Fitting a minibinder to ATPase inhibitor subunit zeta

How can a small protein grip a surface where acidic side chains and arginines are interspersed with nonpolar ones? Covering the nonpolar groups is generally favourable, but burying a charge without a partner is costly. That is the problem posed by a mostly helical site on ATPase inhibitor subunit zeta from Inquilinus.

Target sequence: MTSLDSRERAIEAAFQHDQETAFRIRTRRDRLLGFWAAELIGFAGAVADAYAADLVAEGVEQRQGSAIARKVRHDLAAHGVSLSAHRLGRKIDALERLARQQVMDESGALAKE

Starting binder, with 69 residues and two helices at the interface: PLTEKEKEIKIKAAKRLLRVAAKAFDRMSERFEEAESSGNSGENESEIQTDAFFVIYLLELAIELLAAQ

Predicted complex (target, then binder):
């Protein structure tokens, strides 16, 4: 059994919280990306929900962010929507910023005065 | 209302989320076994907690998907 002082325990708790926060942001980003792509394709309701959920699952299974971008570009192209890799990358970056804001708002409800 | 095709699409997506959650659970179980065998508990405990968080998140998303109509 490791005996940790209170400083080391605080560092470990912060690290785990950061990992959970990063996961929340990434999955929120992928879910938002899925809804955005679904809208461009013309998916709605249950189909849009399922597409976004499948994209989240893809992101968890594939640890590389490029896999998500490739899948979305492929799906868009398959439905007649052409988007450059550069433009998609910019959209993913924007959605990551939005996802971070949403996650921080949700986790900061108690801390925000 | 949802068509039968739309219901099948939602079920398929939920099953995928459950399969990914099951993989995370299996990793968690393996780390539990390794920690008990080796007595090296500190590092594995943090990873076990992270896996548990992923499993819970993925299960909640699957439930949400199946409950939405």
């Amino acid at each position: 059994m490791t005996s940790l002082d209170s400083r080391e325990r605080a560092i470990e708790a912060a690290f785990q919280h950061d990992q959970e926060t990063a996961f929340r942001i990434r999955t929120r980003r992928d879910r938002l990306l899925g809804f955005w792509a679904a809208e461009l394709i013309g998916f709605a309701g249950a189909v849009a929900d399922a597409y976004a959920a499948d994209l989240v699952a893809e992101g968890v299974e594939q640890r590389q962010g490029s896999a998500i971008a490739r899948k979305v570009r492929h799906d868009l192209a398959a439905h007649g929507v052409s988007l450059s890799a550069h433009r998609l990358g910019r959209k993913i970056d924007a959605l990551e910023r939005l996802a971070r804001q949403q996650v921080m708002d949700e986790s900061g409800a108690l801390a925000k005065e | 209302p949802l068509t039968e095709k739309e219901k099948e699409i939602k079920i398929k997506a939920a099953k995928r989320l459950l399969r990914v959650a099951a993989k995370a659970f299996d990793r968690m179980s393996e780390r539990f076994e390794e920690a008990e065998s080796s007595g090296n508990s500190g590092e594995n405990e943090s990873e076990i907690q992270t896996d548990a968080f992923f499993v819970i998140y993925l299960l909640e998303l699957a439930i949400e998907l199946l409950a939405a109509q």

All structures and binding effects here are inferred by computation rather than observed. Residues belong to the binder unless marked as the target's. Each mutant is made from, and compared with, the current lead, initially the starting design.

Phe53 rests against target Glu20, Phe23 and Arg24, while Glu64 forms a salt bridge with target Arg31. Do Phe53→Met and Glu64→Ser favour binding or disfavour it?

Prediction: They disfavour it. Met53 keeps only target Glu20, Ser64 has no steady partner, and Tyr57 loses its hydrogen bond to target Thr27. Either swap could be responsible.

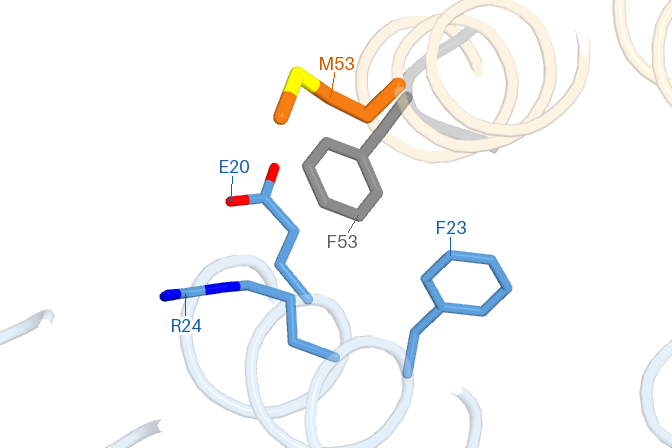
Phe53→Met, with the old side chain gray, the new one orange, and target Glu20, Phe23 and Arg24 blue. Throughout, dashed lines are the polar contacts of just the one model drawn; the text follows the consensus of the predictions, so the two can differ.

Arg16 forms salt bridges with target Asp54, Glu58 and Glu61, and Leu65 touches target Asp49. Do Arg16→Gln and Leu65→Met make the binder stick better?

Prediction: No, binding worsens. Met65 adds target Ala50 and Ala53, but Gln16 only grazes target Asp54. Losing the charge probably outweighs the extra packing.

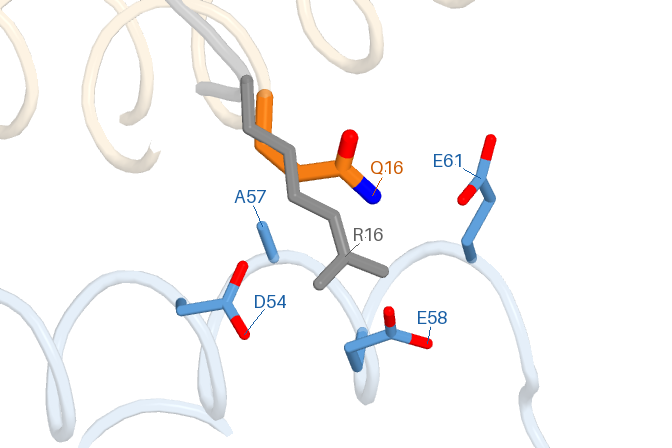
Arg16→Gln beside target Asp54, Ala57, Glu58 and Glu61.

Ile9 grazes target Val47 and Ala50, Lys10 touches target Ala46, Ala13 meets target Ala50, and Gln49 hydrogen-bonds to target Gln16. What is the impact of Ile9→Leu, Lys10→Arg, Ala13→Leu and Gln49→Asn?

Prediction: Strongly negative. No reliable bound arrangement emerges. Crowding at position 13 is one possible cause.

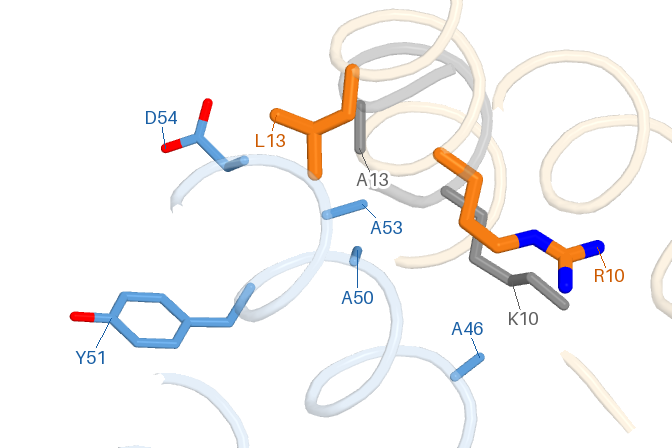
Ala13→Leu and Lys10→Arg near target Ala46, Ala50 and Ala53.

Leu17, on the first helix, lies against target Ala57. Does Leu17→His favour binding or disfavour it?

Prediction: It strongly disfavours it. The binder can no longer be placed with confidence, suggesting that a polar ring suits this nonpolar spot poorly.

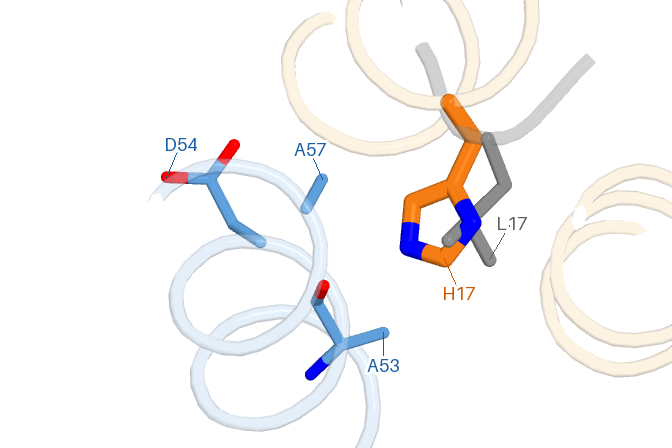
Leu17→His beside target Ala53, Asp54 and Ala57.

Glu6 brushes target Ala46 and Val47, while Val20 contacts target Val60 and Glu61. Do Glu6→Lys and Val20→Ile tighten binding?

Prediction: No, they weaken it. Ile20 adds target Ala57, but Leu2 leaves target Ala46 and Gln49 leaves target Gln16. The charge reversal or the bulkier branched residue may be at fault.

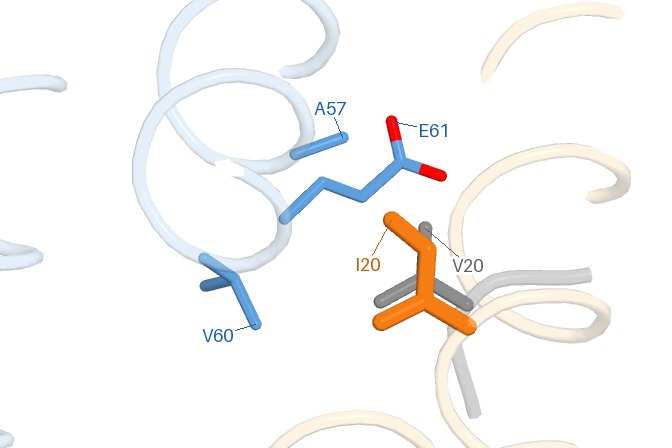
Val20→Ile beside target Ala57, Val60 and Glu61.

Leu58, on the second helix, contacts target Val60, while Glu6 skims target Ala46 and Val47. How would you describe the impact of Glu6→Leu with Leu58→Glu?

Prediction: Very negative, with no dependable model of the complex. Placing a carboxylate against valine could be costly, though neither swap is tested alone.

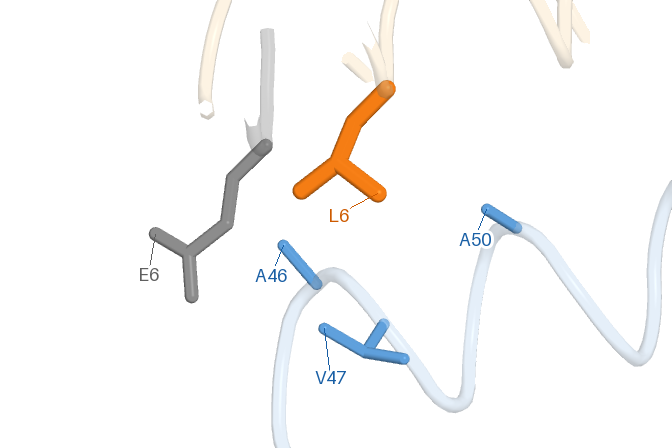
Glu6→Leu near target Ala46, Val47 and Ala50.

Ala13 sits on target Ala50, and Arg16 pairs with target Asp54, Glu58 and Glu61. Do Ala13→Gln and Arg16→His help binding or hinder it?

Prediction: They hinder it greatly. Gln13 adds contact with target Asp54 and His16 hydrogen-bonds to it, but the salt bridges vanish and the binder shifts. Histidine, shorter and mostly neutral, seems a poor substitute for arginine.

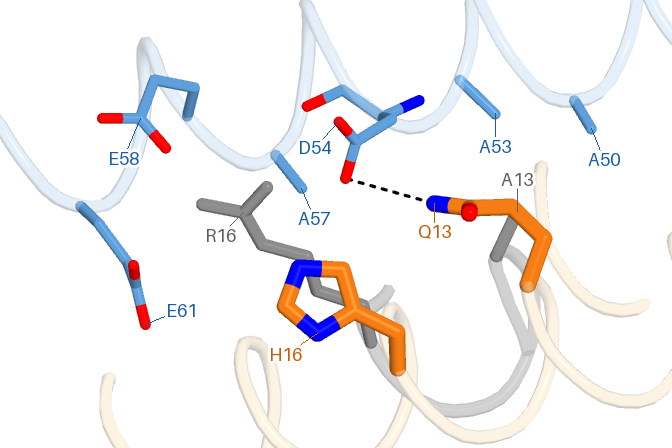
Arg16→His and Ala13→Gln near target Ala50, Asp54, Glu58 and Glu61.

Lys23 pairs with target Glu61, and Phe53 covers target Glu20, Phe23 and Arg24. Tyr57 meets target Phe23 and Thr27, and Leu58 meets target Val60. Do Lys23→Val, Phe53→Tyr, Tyr57→Ile and Leu58→Thr improve the grip?

Prediction: No, it loosens. Thr58 keeps its partner, but Val23 has none, Tyr53 loses target Arg24, and Ile57 touches only target Thr27, without the former hydrogen bond. These losses may add up.

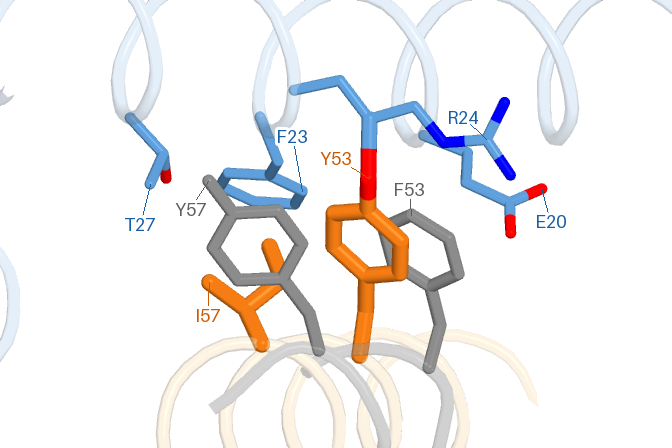
Phe53→Tyr and Tyr57→Ile beside target Glu20, Phe23, Arg24 and Thr27.

Val20 touches target Val60 and Glu61, while Tyr57 leans on target Phe23 and hydrogen-bonds to target Thr27. What effect do Val20→Leu and Tyr57→Glu have?

Prediction: Positive, most likely, and this mutant becomes the current lead. Leu20 also reaches target Ala57, and Glu57 keeps target Phe23 while forming a salt bridge with target Arg24. Fuller packing, charge pairing or both may help, although Lys23 loses its salt bridge.

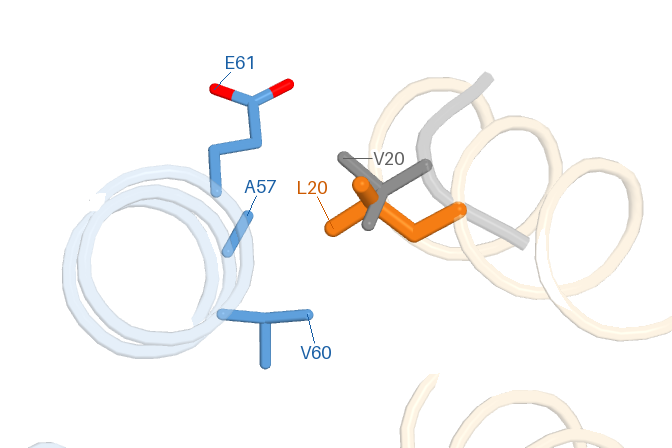
Val20→Leu beside target Ala57, Val60 and Glu61.

Glu6 now rests on target Ala46, and Ser46 grazes target Glu12 and Gln16. Phe53 covers target Glu20, Phe23 and Arg24, and Leu65 meets target Asp49 and Ala53. Do Glu6→Arg, Ser46→Gly, Phe53→Val and Leu65→Ile favour binding or disfavour it?

Prediction: They disfavour it heavily, leaving the binder's placement uncertain. Losing the aromatic ring and putting glycine in a helix are both plausible causes.

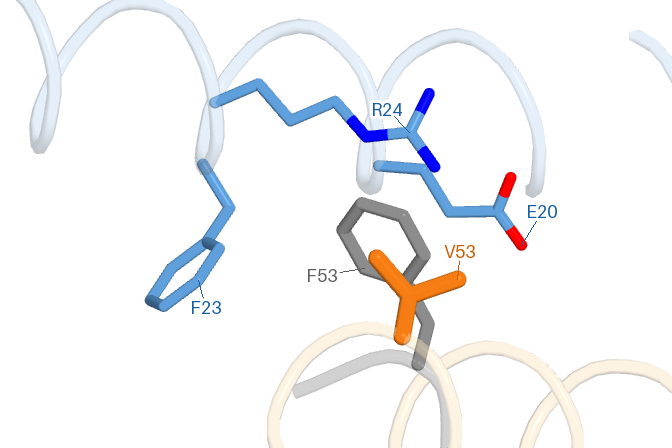
Phe53→Val beside target Glu20, Phe23 and Arg24.

Arg16 engages target Asp54, Glu58 and Glu61, and Phe53 lies over target Glu20, Phe23 and Arg24. Do Arg16→Asp and Phe53→Asn make the binder stick better?

Prediction: No, binding becomes far worse, and no convincing complex forms. Aspartate probably repels the acidic cluster, while asparagine offers less packing surface.

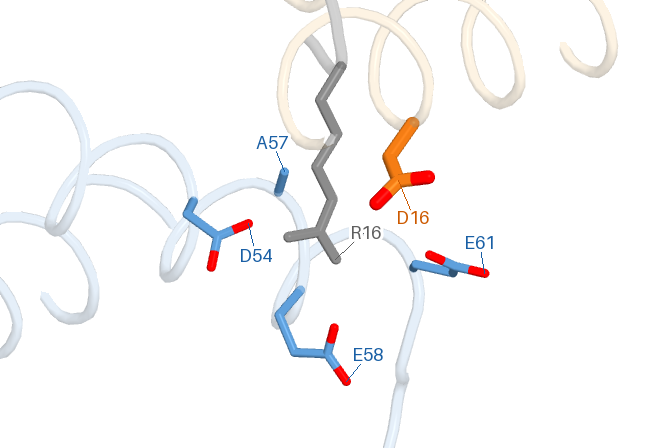
Arg16→Asp beside target Asp54, Ala57, Glu58 and Glu61.

Glu6 touches target Ala46 from near the start of the first helix. What is the impact of Glu6→Ala alone?

Prediction: Strongly negative. Ala6 contacts target Ala46 and Val47, Lys10 and Ala13 change partners, and Arg16 loses a hydrogen bond to the backbone of target Asp54. These modest changes do not readily explain so large a drop.

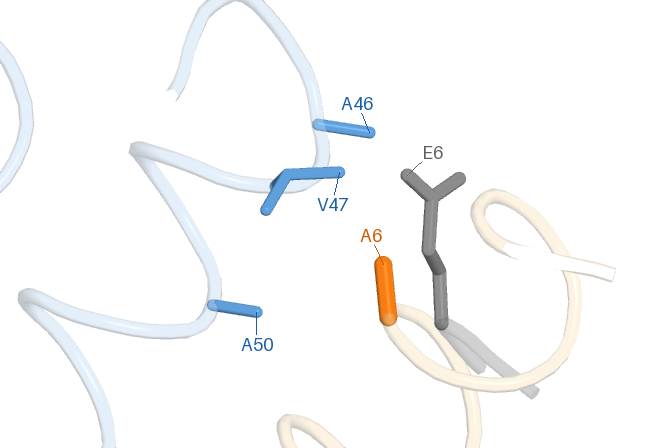
Glu6→Ala near target Ala46, Val47 and Ala50, with the old binder overlaid on the new pose.

Ser46, on the second helix, only just reaches target Glu12 and Gln16. Does Ser46→Arg favour binding or disfavour it?

Prediction: Neither, it seems, so the current lead stays. Arg46 gains a salt bridge with target Glu12 while Gln49 slips off target Gln16, and the two may cancel.

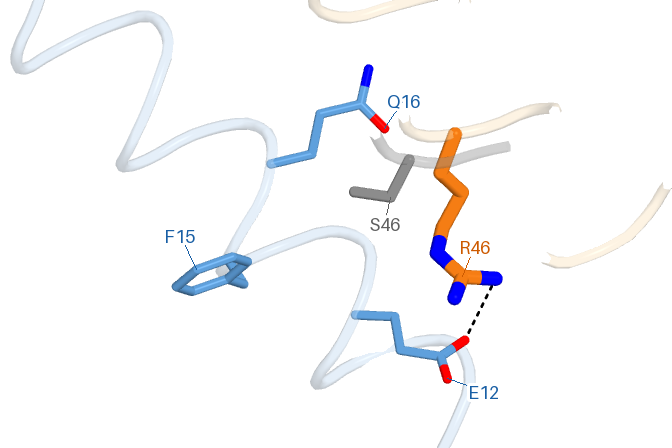
Ser46→Arg near target Glu12, Phe15 and Gln16.

Ala68, near the binder's C-terminus, makes faint contact with target Asp49. Does Ala68→Lys strengthen binding?

Prediction: Yes, and the swap joins the current lead. Lys68 lies against target Asp49 and forms a salt bridge with it. As this is the only swap, the new pairing is the likely reason.

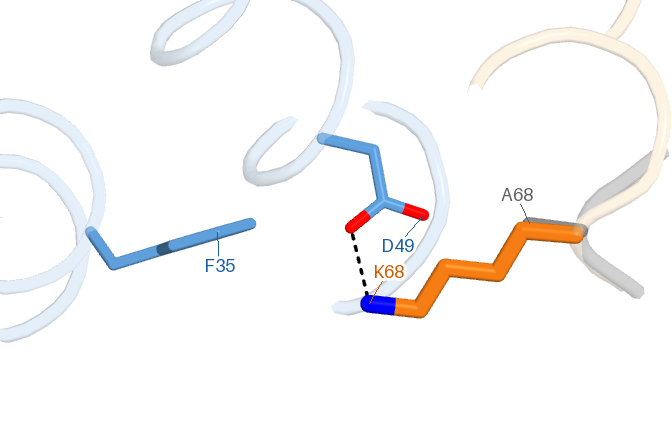
Ala68→Lys beside target Phe35 and Asp49.

Leu61 lightly touches target Thr27, Arg31 and Val56. How would you describe the impact of Leu61→His?

Prediction: Negligible, most likely, and the swap is not kept. His61 sits more snugly against those residues and hydrogen-bonds to target Thr27, but Phe53 loses target Phe23. The cost of stripping water from histidine may also offset the gain.

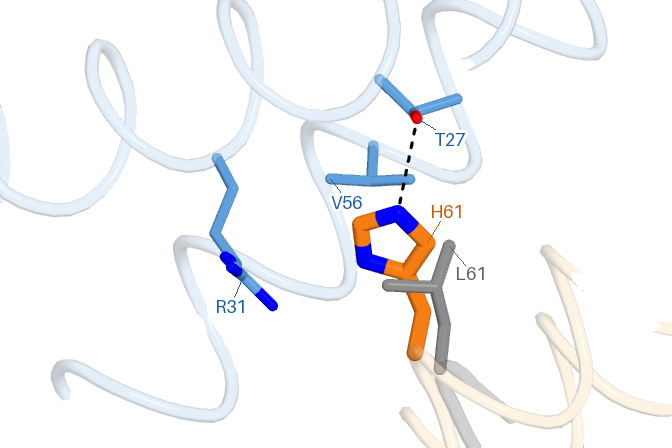
Leu61→His beside target Thr27, Arg31 and Val56.

Leu20 contacts target Ala57, Val60 and Glu61, while Phe53, Phe54 and Leu58 gather around target Phe23. Do Leu20→Tyr, Phe53→Trp, Phe54→Glu and Leu58→Tyr help binding or hinder it?

Prediction: They hinder it severely, and no trustworthy pose results. Three larger aromatic side chains may overfill the interface.

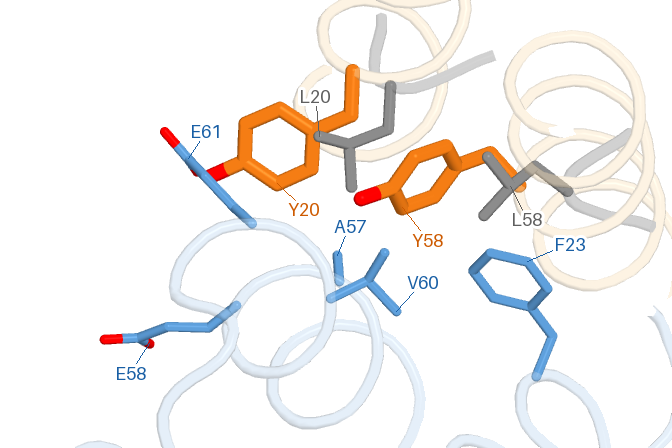
Leu20→Tyr and Leu58→Tyr near target Phe23, Ala57, Val60 and Glu61.

Lys10 touches target Ala46, Ser46 skims target Glu12 and Gln16, Thr50 hydrogen-bonds to target Gln19, and Phe54 meets target Phe23. Do Lys10→Val, Ser46→Arg, Thr50→Gln and Phe54→Glu make the binder stick better?

Prediction: Yes, and all four enter the current lead. Val10 keeps target Ala46, Arg46 rests on target Phe15, and Gln50 hydrogen-bonds to target Gln16. Glu54 stays against target Phe23 and adds a salt bridge to target Arg63, in a loop. The new polar pairs may help, but no single swap can take the credit.

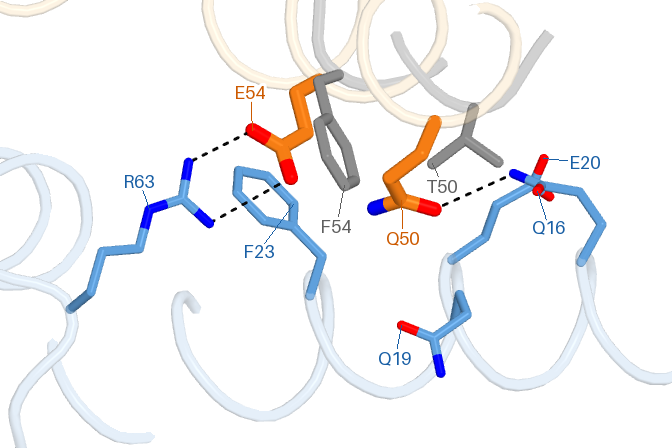
Thr50→Gln and Phe54→Glu near target Gln16, Gln19, Phe23 and Arg63.

Phe53 still covers target Glu20, Phe23 and Arg24, and Glu54 engages target Phe23 and Arg63. What effect do Phe53→Asn and Glu54→Leu have?

Prediction: Negative, most likely. Asn53 retains only target Glu20, and Leu54 trades the salt bridge for contact with target Val60. That contact apparently cannot repay the combined losses.

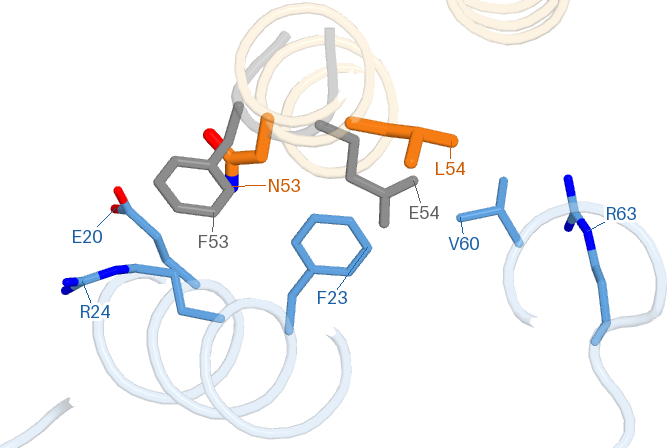
Phe53→Asn and Glu54→Leu near target Glu20, Phe23, Arg24, Val60 and Arg63.

The best design therefore carries Lys10→Val, Val20→Leu, Ser46→Arg, Thr50→Gln, Phe54→Glu, Tyr57→Glu and Ala68→Lys. It is predicted to bind far better than the starting design, through a confidently modelled interface.

Final sequence: PLTEKEKEIVIKAAKRLLRLAAKAFDRMSERFEEAESSGNSGENEREIQQDAFEVIELLELAIELLAKQ

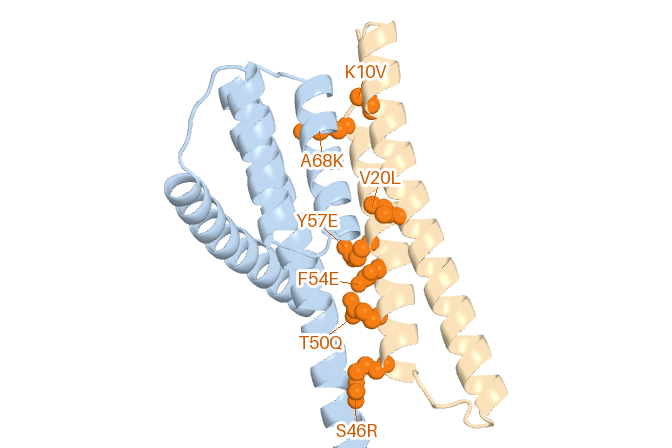
The final complex, with the target pale blue, the binder pale orange, and side chains that differ from the start as orange spheres.

What does this target want from a binder? On the first helix, the predictions favour a long positive side chain, Arg16, facing target Asp54, Glu58 and Glu61. Around it they favour small Ala13 against target Ala50, and nonpolar Leu17 and Leu20 over the patch formed by target Ala57 and Val60. Glu6 seems worth keeping, for reasons its contacts leave unclear.

On the second helix, they favour Phe53 across target Glu20, Phe23 and Arg24, and Leu58 on target Val60, though neither is changed in isolation. Complementary charges complete the surface: Glu54 for target Arg63, Glu64 for target Arg31 and, with the clearest support, Lys68 for target Asp49. Glu57 lies against target Phe23 and Arg24, without a salt bridge in the final model, and Gln50 supplies a hydrogen bond to target Gln16.

The predictions argue against removing the charge at position 16, putting polar groups at 17 or 58, replacing Phe53, enlarging Ala13, or adding several bulky rings at once, although most of these warnings come from combined swaps. An extra contact alone, as with Ser46→Arg or Leu61→His, does not guarantee better predicted binding.